Nanobody design against a thioredoxin-like fold protein

The target was a thioredoxin-like fold domain-containing protein from Chloroflexota.

Target sequence: MKRSQSGFEQRRVYRRLRMLQIKVFGTTPPCANCKRAEVQAQKAADQFPGQVEVVKLDALGAEAEQFGLVTTPLVVVDEKVIGAGKVVPAERLISIIEKYIGAV

Starting nanobody, numbered sequentially along the chain: QVQLQESGGGLVQAGGSLRLSCAASGRTFGLYAMAWFRQTPGKEREFVAAIIWSDGRTLYADSVKGRLTISRGNAKNTVSLQMNVLKPDDTAVYYCAALAIGDGSAHLYWGQGTQVTVSS

Structure prediction before any mutation:
Amino acid sequence: MKRSQSGFEQRRVYRRLRMLQIKVFGTTPPCANCKRAEVQAQKAADQFPGQVEVVKLDALGAEAEQFGLVTTPLVVVDEKVIGAGKVVPAERLISIIEKYIGAV
Amino acid sequence: QVQLQESGGGLVQAGGSLRLSCAASGRTFGLYAMAWFRQTPGKEREFVAAIIWSDGRTLYADSVKGRLTISRGNAKNTVSLQMNVLKPDDTAVYYCAALAIGDGSAHLYWGQGTQVTVSS
């Protein structure tokens, strides 16, 4: 019996049904490019209603520790760093998210 | 640009103490945070401690809480790392780091590192 294949399909279904997070790490209060990155992330999330959300996080908070000391803005989708120290355009984020969730 | 210079490293016996210092110079008006990292050969740099420049809040890695203390130094744009009850596992190169806001982003700068060796 192929337990790993069954587990893989369950994980794919759960990922498609869960809210995918675009994490934007920034300073507190947010730096100018942190604000711009948040705007671009929200523009991308708006193309996937009910499926994608933007989460604002502190660059020196507990969730950033796994990435070390980070430049800001740091933009992360599903644990993968998409951009560091620069504003990631919404178009780039949309393309990545489409591949992740198979959007139509 | 920000330049960082560490000092205070050296050899110490287990249970002993050291105080590291780091001074930031250059374009420091946007200084947001200063931090210490450490690295052993063959491993990635490990976060040790940070201090947020605007309000003095401190952050520590779990592995060093209660033994290592970051604080602002007496000189301008300086931080210290007080290291107490040192263990052989604390042996590493200690790097000062700074996060400074410029052109709307926070940029990361590193010092050259200072060796700390804890003998048993």

No experiment stands behind these structures or binding outcomes; all are predictions.

Round 1. A35V with G104F produced far weaker predicted binding. Ala35 in CDR1 had only grazed target Leu69, while Gly104 in CDR3 had hydrogen-bonded, backbone to backbone, with Ala32 and Asn33 in a target helix. The variant could not be placed reliably. A phenyl ring may not fit so close an approach, though neither change was isolated.

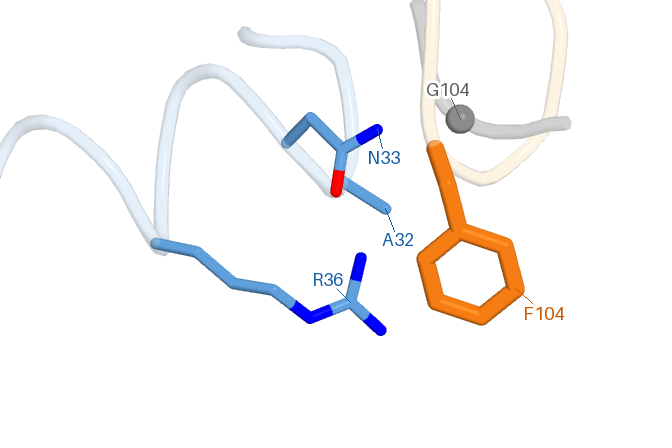
G104F overlaid on the earlier pose near target Ala32, Asn33 and Arg36, with the old side chain gray, the new one orange and target residues blue. Dashes in these pictures mark polar contacts in a single prediction; the text follows the consensus of the predictions, so the two can differ.

Round 2. After L59V and G104D, the binder was predicted to hold the target far more loosely than the starting design did. In CDR2, the shorter Val59 gave up leucine's packing against target Leu60. Asp104 packed against target Ala32 and Asn33 and formed a salt bridge with Arg36, but lost the backbone bond to Ala32. Neither that bridge nor new contacts from binder Tyr32 and Leu99 rescued the pair.

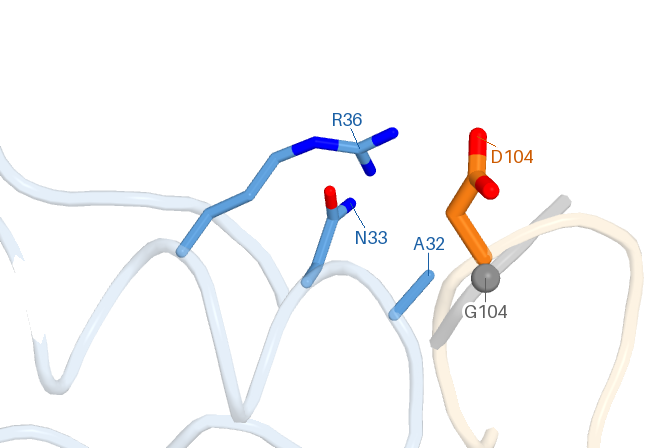
G104D beside target Ala32, Asn33 and Arg36.

Round 3. The set I101R and A106V fell far short of the starting design in predicted binding. In CDR3, Ile101 had rested against target Thr27, and Ala106 had packed against target Thr72 while hydrogen-bonding to it through the backbone. No dependable pose emerged. Both replacements were larger, so crowding at either site was plausible.

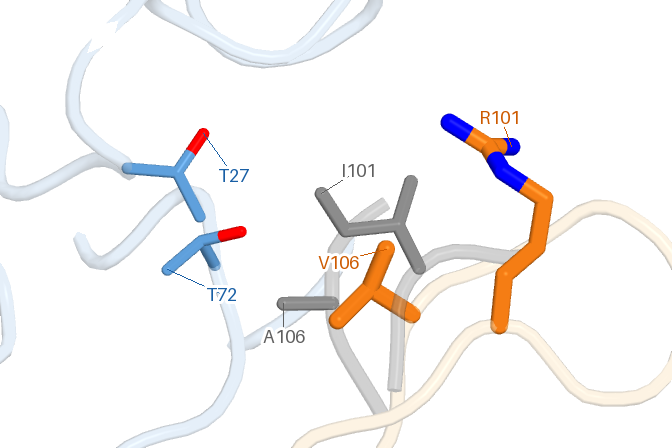
A106V and I101R overlaid on the earlier pose, with target Thr27 and Thr72.

Round 4. S105N produced weaker predicted binding. Ser105 in CDR3 had hydrogen-bonded to target Asn33 and the backbone of Thr72. The longer asparagine kept Asn33 but reached the backbone of target Gly85 in place of Thr72, and binder Tyr32 gained a bond to target Asp58. The exchange appeared unfavorable in this version of the loop, though the contacts did not show why.

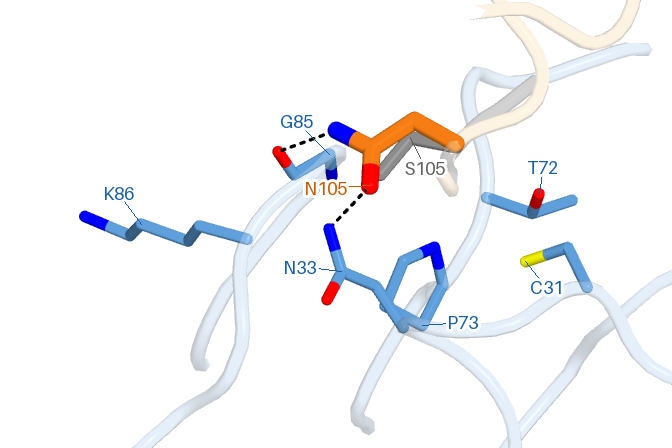
S105N among target Asn33, Thr72 and Gly85.

Round 5. After D103Y and A106D, the modelled hold on the target was far looser than the starting design's. Asp103 in CDR3 had bonded to target Asn33 through its backbone, and Ala106 had lain against target Thr72. The variant had no credible placement. Burying a carboxylate where a methyl group had fitted could be costly, but the tyrosine might also have contributed.

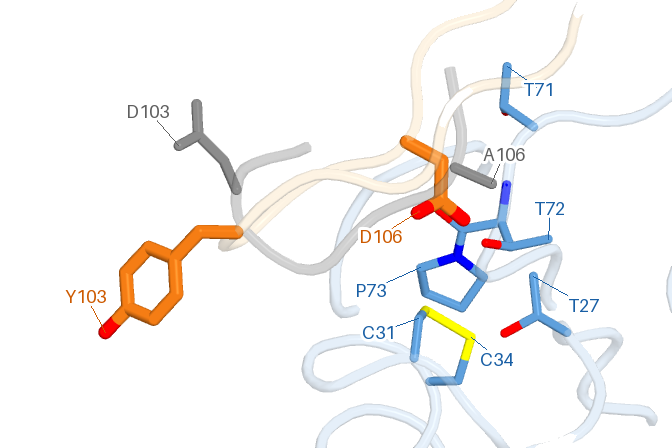
A106D and D103Y overlaid on the earlier pose, with target Thr27, Cys31 and Thr72.

Round 6. The set Y32N, L99G and A106L greatly underperformed the starting design in the predictions. Tyr32 in CDR1 had packed against target Thr27 and Leu60 and bonded to the Thr28 backbone, whereas Leu99 in CDR3 had only brushed the target. No reliable complex formed in the model. This was another enlargement of binder Ala106, although the other changes obscured its share.

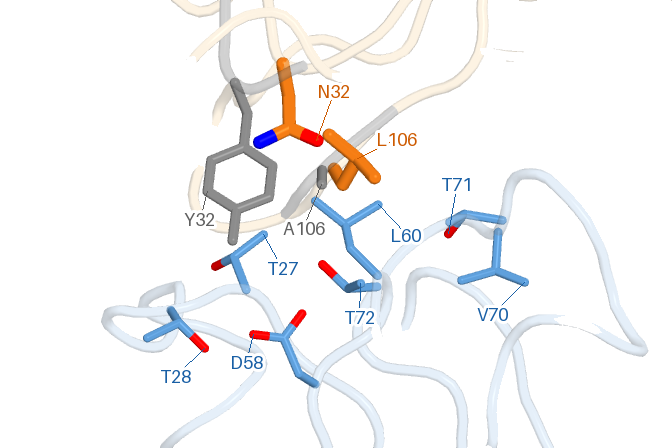
A106L and Y32N with target Thr27, Thr28, Leu60 and Thr72.

Round 7. D103I alone produced far weaker predicted binding. Asp103 had engaged target Asn33 through its backbone, and the isoleucine variant gave no trustworthy pose. No lost side-chain contact explained this. A branched, hydrophobic residue may have disfavored the loop shape that presented the backbone.

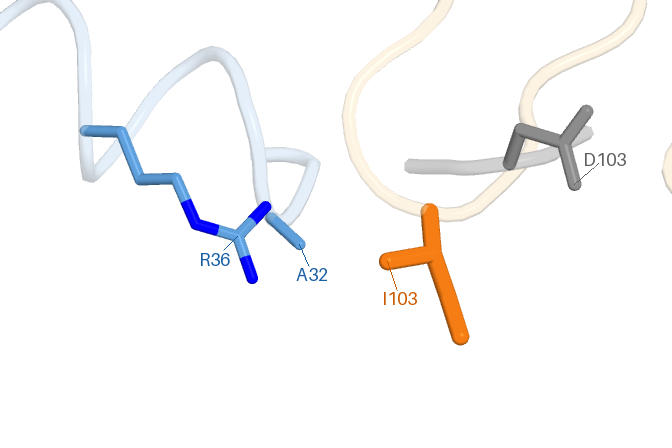
D103I overlaid on the earlier pose near target Ala32 and Arg36.

Round 8. After Y32K, the binder was expected to hold on about as tightly as the starting design, and the change was not kept. Lysine lost the tyrosine's packing and hydrogen bond, merely skimming target Thr28 and Leu60. Meanwhile, binder Ala33 met target Leu69, binder Arg57 bonded to the target's Leu60 backbone, and binder Leu59 moved from target Leu60 to Glu65. These adjustments may have offset the missing ring.

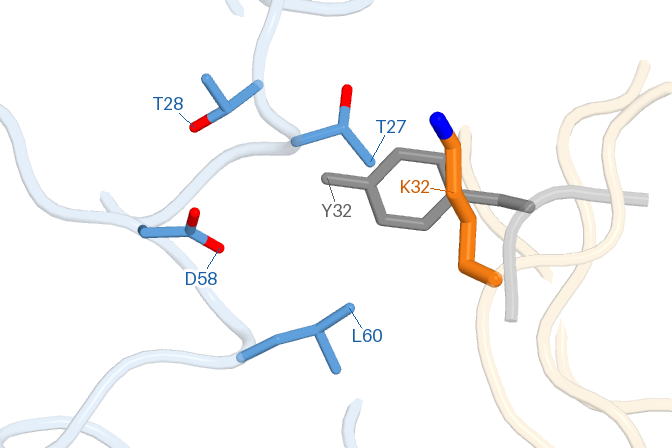
Y32K with target Thr27, Thr28, Asp58 and Leu60.

Round 9. The single change A106V stood far below the starting design in predicted binding. Alanine's packing and backbone bonds with target Thr72 gave way to an uncertain pose. Valine was thus enough to do harm without the I101R of round 3, probably because its branched side chain kept the two backbones apart.

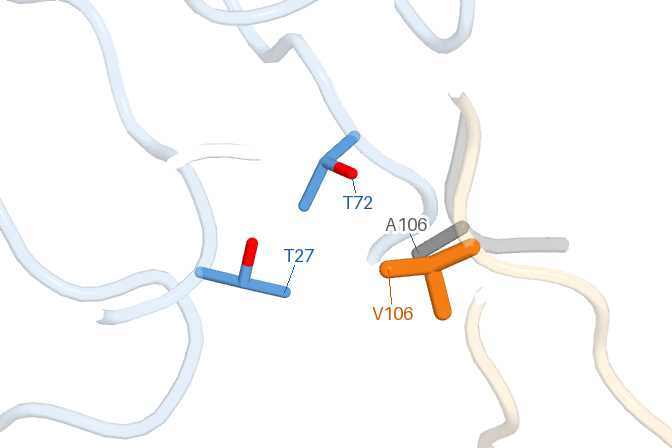
A106V beside target Thr27 and Thr72.

Round 10. G104L produced far weaker computed binding. Glycine had paired with the backbone of target Ala32 and Asn33, while the leucine variant found no convincing position. Together with the phenylalanine and aspartate variants, this suggested that the site needed glycine's small size or its unusual backbone freedom.

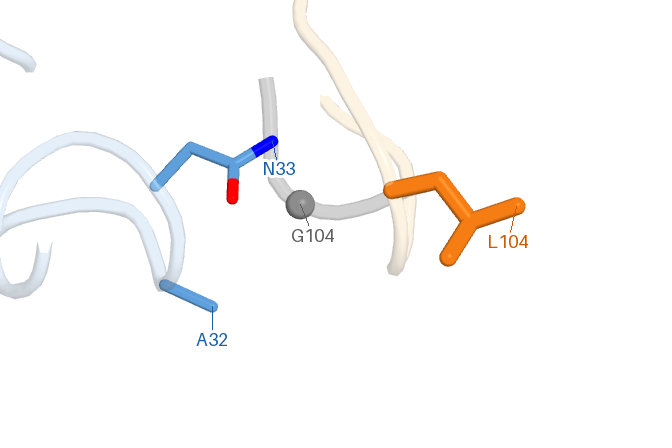
G104L overlaid on the earlier pose at target Ala32 and Asn33.

Round 11. After D103L, G104R and S105G, the predicted grip was far looser than that of the starting design, which remained the best design so far. All three original residues had hydrogen-bonded to target Asn33, and their replacement left no reliable pose. Losing Gly104 was a likely cause, but removing the aspartate or the serine hydroxyl could also have mattered.

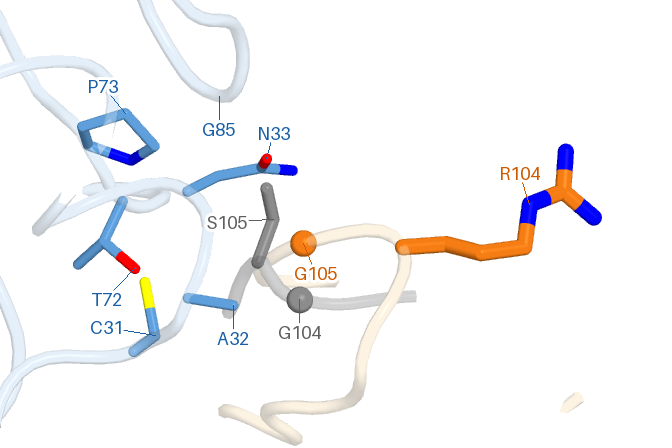
S105G and G104R overlaid on the earlier pose, with target Ala32, Asn33 and Thr72.

Round 12. The set A97G and A106G outperformed the starting design in predicted binding, and both were carried forward. Gly97 in CDR3 grazed target Leu69, as alanine had. Gly106 lost its packing against target Thr72 but kept the backbone hydrogen bonds, while binder Ser105 lost its bond to that residue. Binder Leu108 gained packing against target Val70 and Thr71, and framework Phe37 against target Gly68. Removing methyl groups may have let the binder settle along this target loop, though neither change could be credited alone.

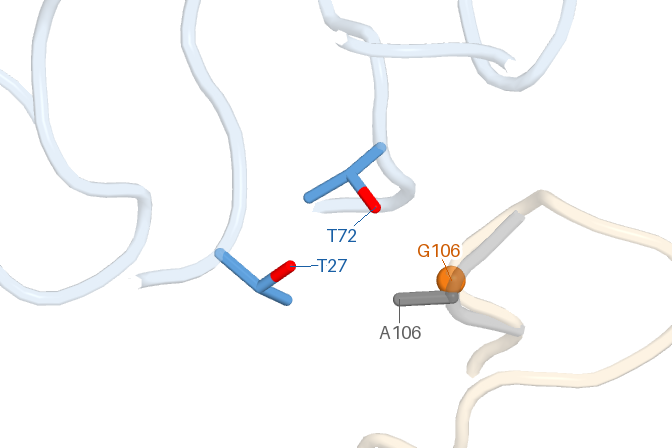
A106G beside target Thr27 and Thr72.

Round 13. F29D produced tighter predicted binding than the round 12 design and was kept. Neither phenylalanine nor aspartate at this CDR1 position touched the target consistently, so the contacts did not explain the gain. An indirect effect on loop shape was possible.

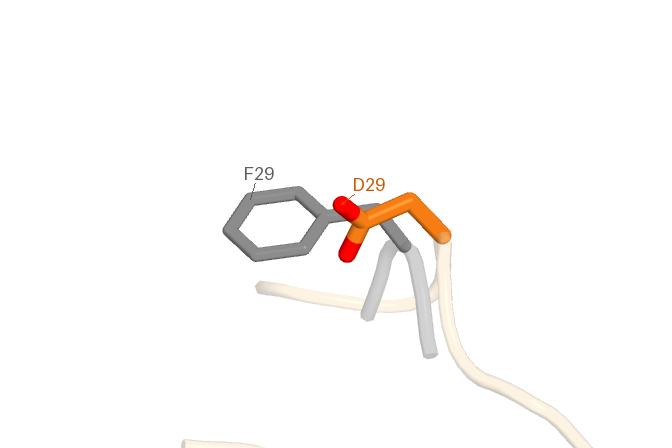
F29D, with no target residue near enough to be drawn.

Round 14. After Y32R and D103N, the binder was predicted to hold on far more loosely than the best design so far, and both were dropped. Tyr32 had packed against target Thr27, Thr28 and Leu60 and bonded to Asp58 and the Thr28 backbone. Arg32 kept only Thr27, adding packing and a hydrogen bond at target Pro29. Binder Arg57 gained a salt bridge with target Asp58, and binder Leu99 met target Thr27. Residue 103 only brushed target Asn33 before and after, yet the tolerated Y32K and damaging D103I cautioned against blaming arginine alone.

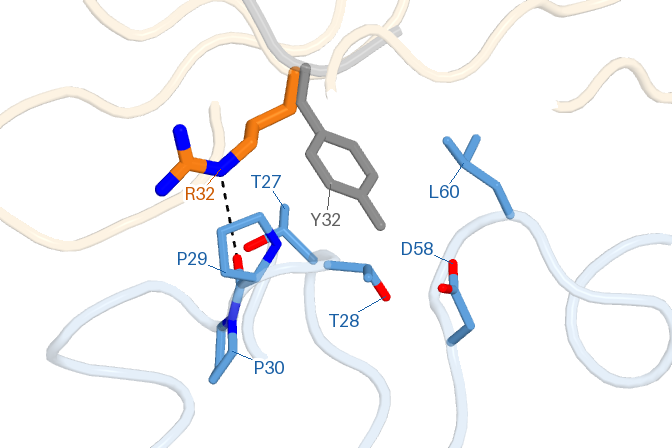
Y32R with target Thr27, Thr28, Pro29, Asp58 and Leu60.

Round 15. The set Y32N and L108I underperformed the best design so far in the predictions and was set aside. Asn32 retained only the bond to the target's Thr28 backbone. In CDR3, Ile108 still packed against target Leu69 and Val70 and added a backbone bond with Val70, but lost Thr71. The pose shifted, bringing binder Leu99 against target Thr27 and taking binder Phe37 and Trp110 off target Leu69. The lost packing may have outweighed the gains.

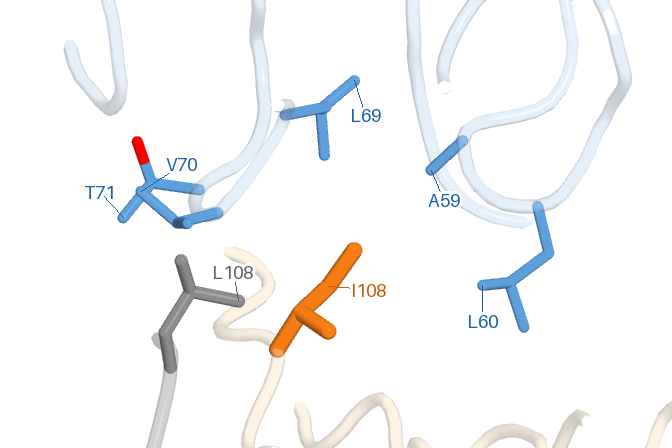
L108I with target Leu69, Val70 and Thr71.

Round 16. G97A, I101G and S105N together produced tighter predicted binding than the best design so far and were kept. The restored Ala97 made no lasting contact, nor did Gly101, where isoleucine had packed against target Thr27 and Cys31. Asn105 kept the bond to target Asn33 and added one to the Gly85 backbone. The binder shifted, bringing its Phe37, Ile52 and Leu99 against target Leu60, Thr28 and Thr27, respectively, while its Tyr32 lost its hydrogen bonds and its packing against Leu60. Unlike in round 4, serine had no bond to target Thr72 to surrender, which may have made asparagine more acceptable. No single change could take the credit.

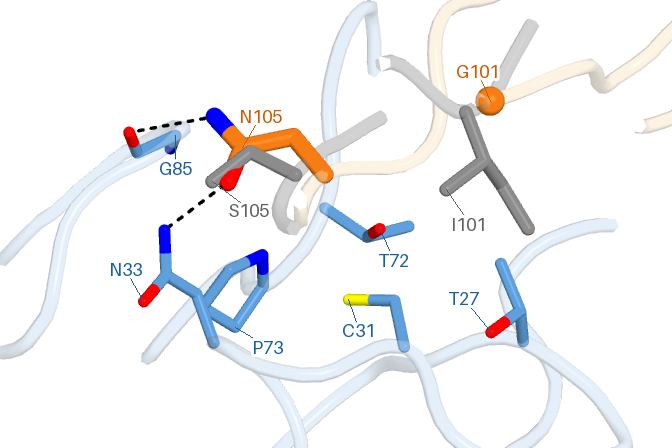
S105N and I101G with target Thr27, Cys31, Asn33 and Gly85.

The round 16 design was the best overall. It carried F29D, I101G, S105N and A106G, had a confidently modelled interface, and was predicted to bind far better than the start.

Final sequence: QVQLQESGGGLVQAGGSLRLSCAASGRTDGLYAMAWFRQTPGKEREFVAAIIWSDGRTLYADSVKGRLTISRGNAKNTVSLQMNVLKPDDTAVYYCAALAGGDGNGHLYWGQGTQVTVSS

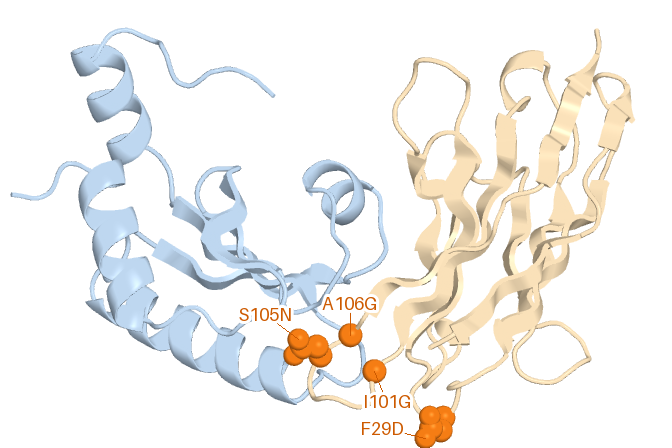
The final complex, with the target pale blue, the binder pale orange and side chains that differ from the start as orange spheres.

The predictions favored a CDR3 that brought its backbone close to the target: Gly104 against target Ala32 and Asn33, Gly106 against Thr72, and Leu108 both bonding and packing with Val70. Binder position 105 supplied a polar side chain for target Asn33, though asparagine was favored only alongside other changes.

Around that loop, the favored design enclosed target Leu60 with the nonpolar Ala35, Phe37, Phe47, Ala50 and Leu99. Binder Tyr32 and Ile52 packed against the target loop bearing Thr27 and Thr28, while binder Arg45 and Arg57 formed salt bridges with target Glu65 and Asp58, respectively. Most of these positions were never varied alone. Aspartate was preferred to phenylalanine at binder position 29 without any steady contact.

The predictions argued against replacing the binder's Gly104, putting anything larger than alanine at 106, or giving up Asp103, since every variant that did so fared far worse.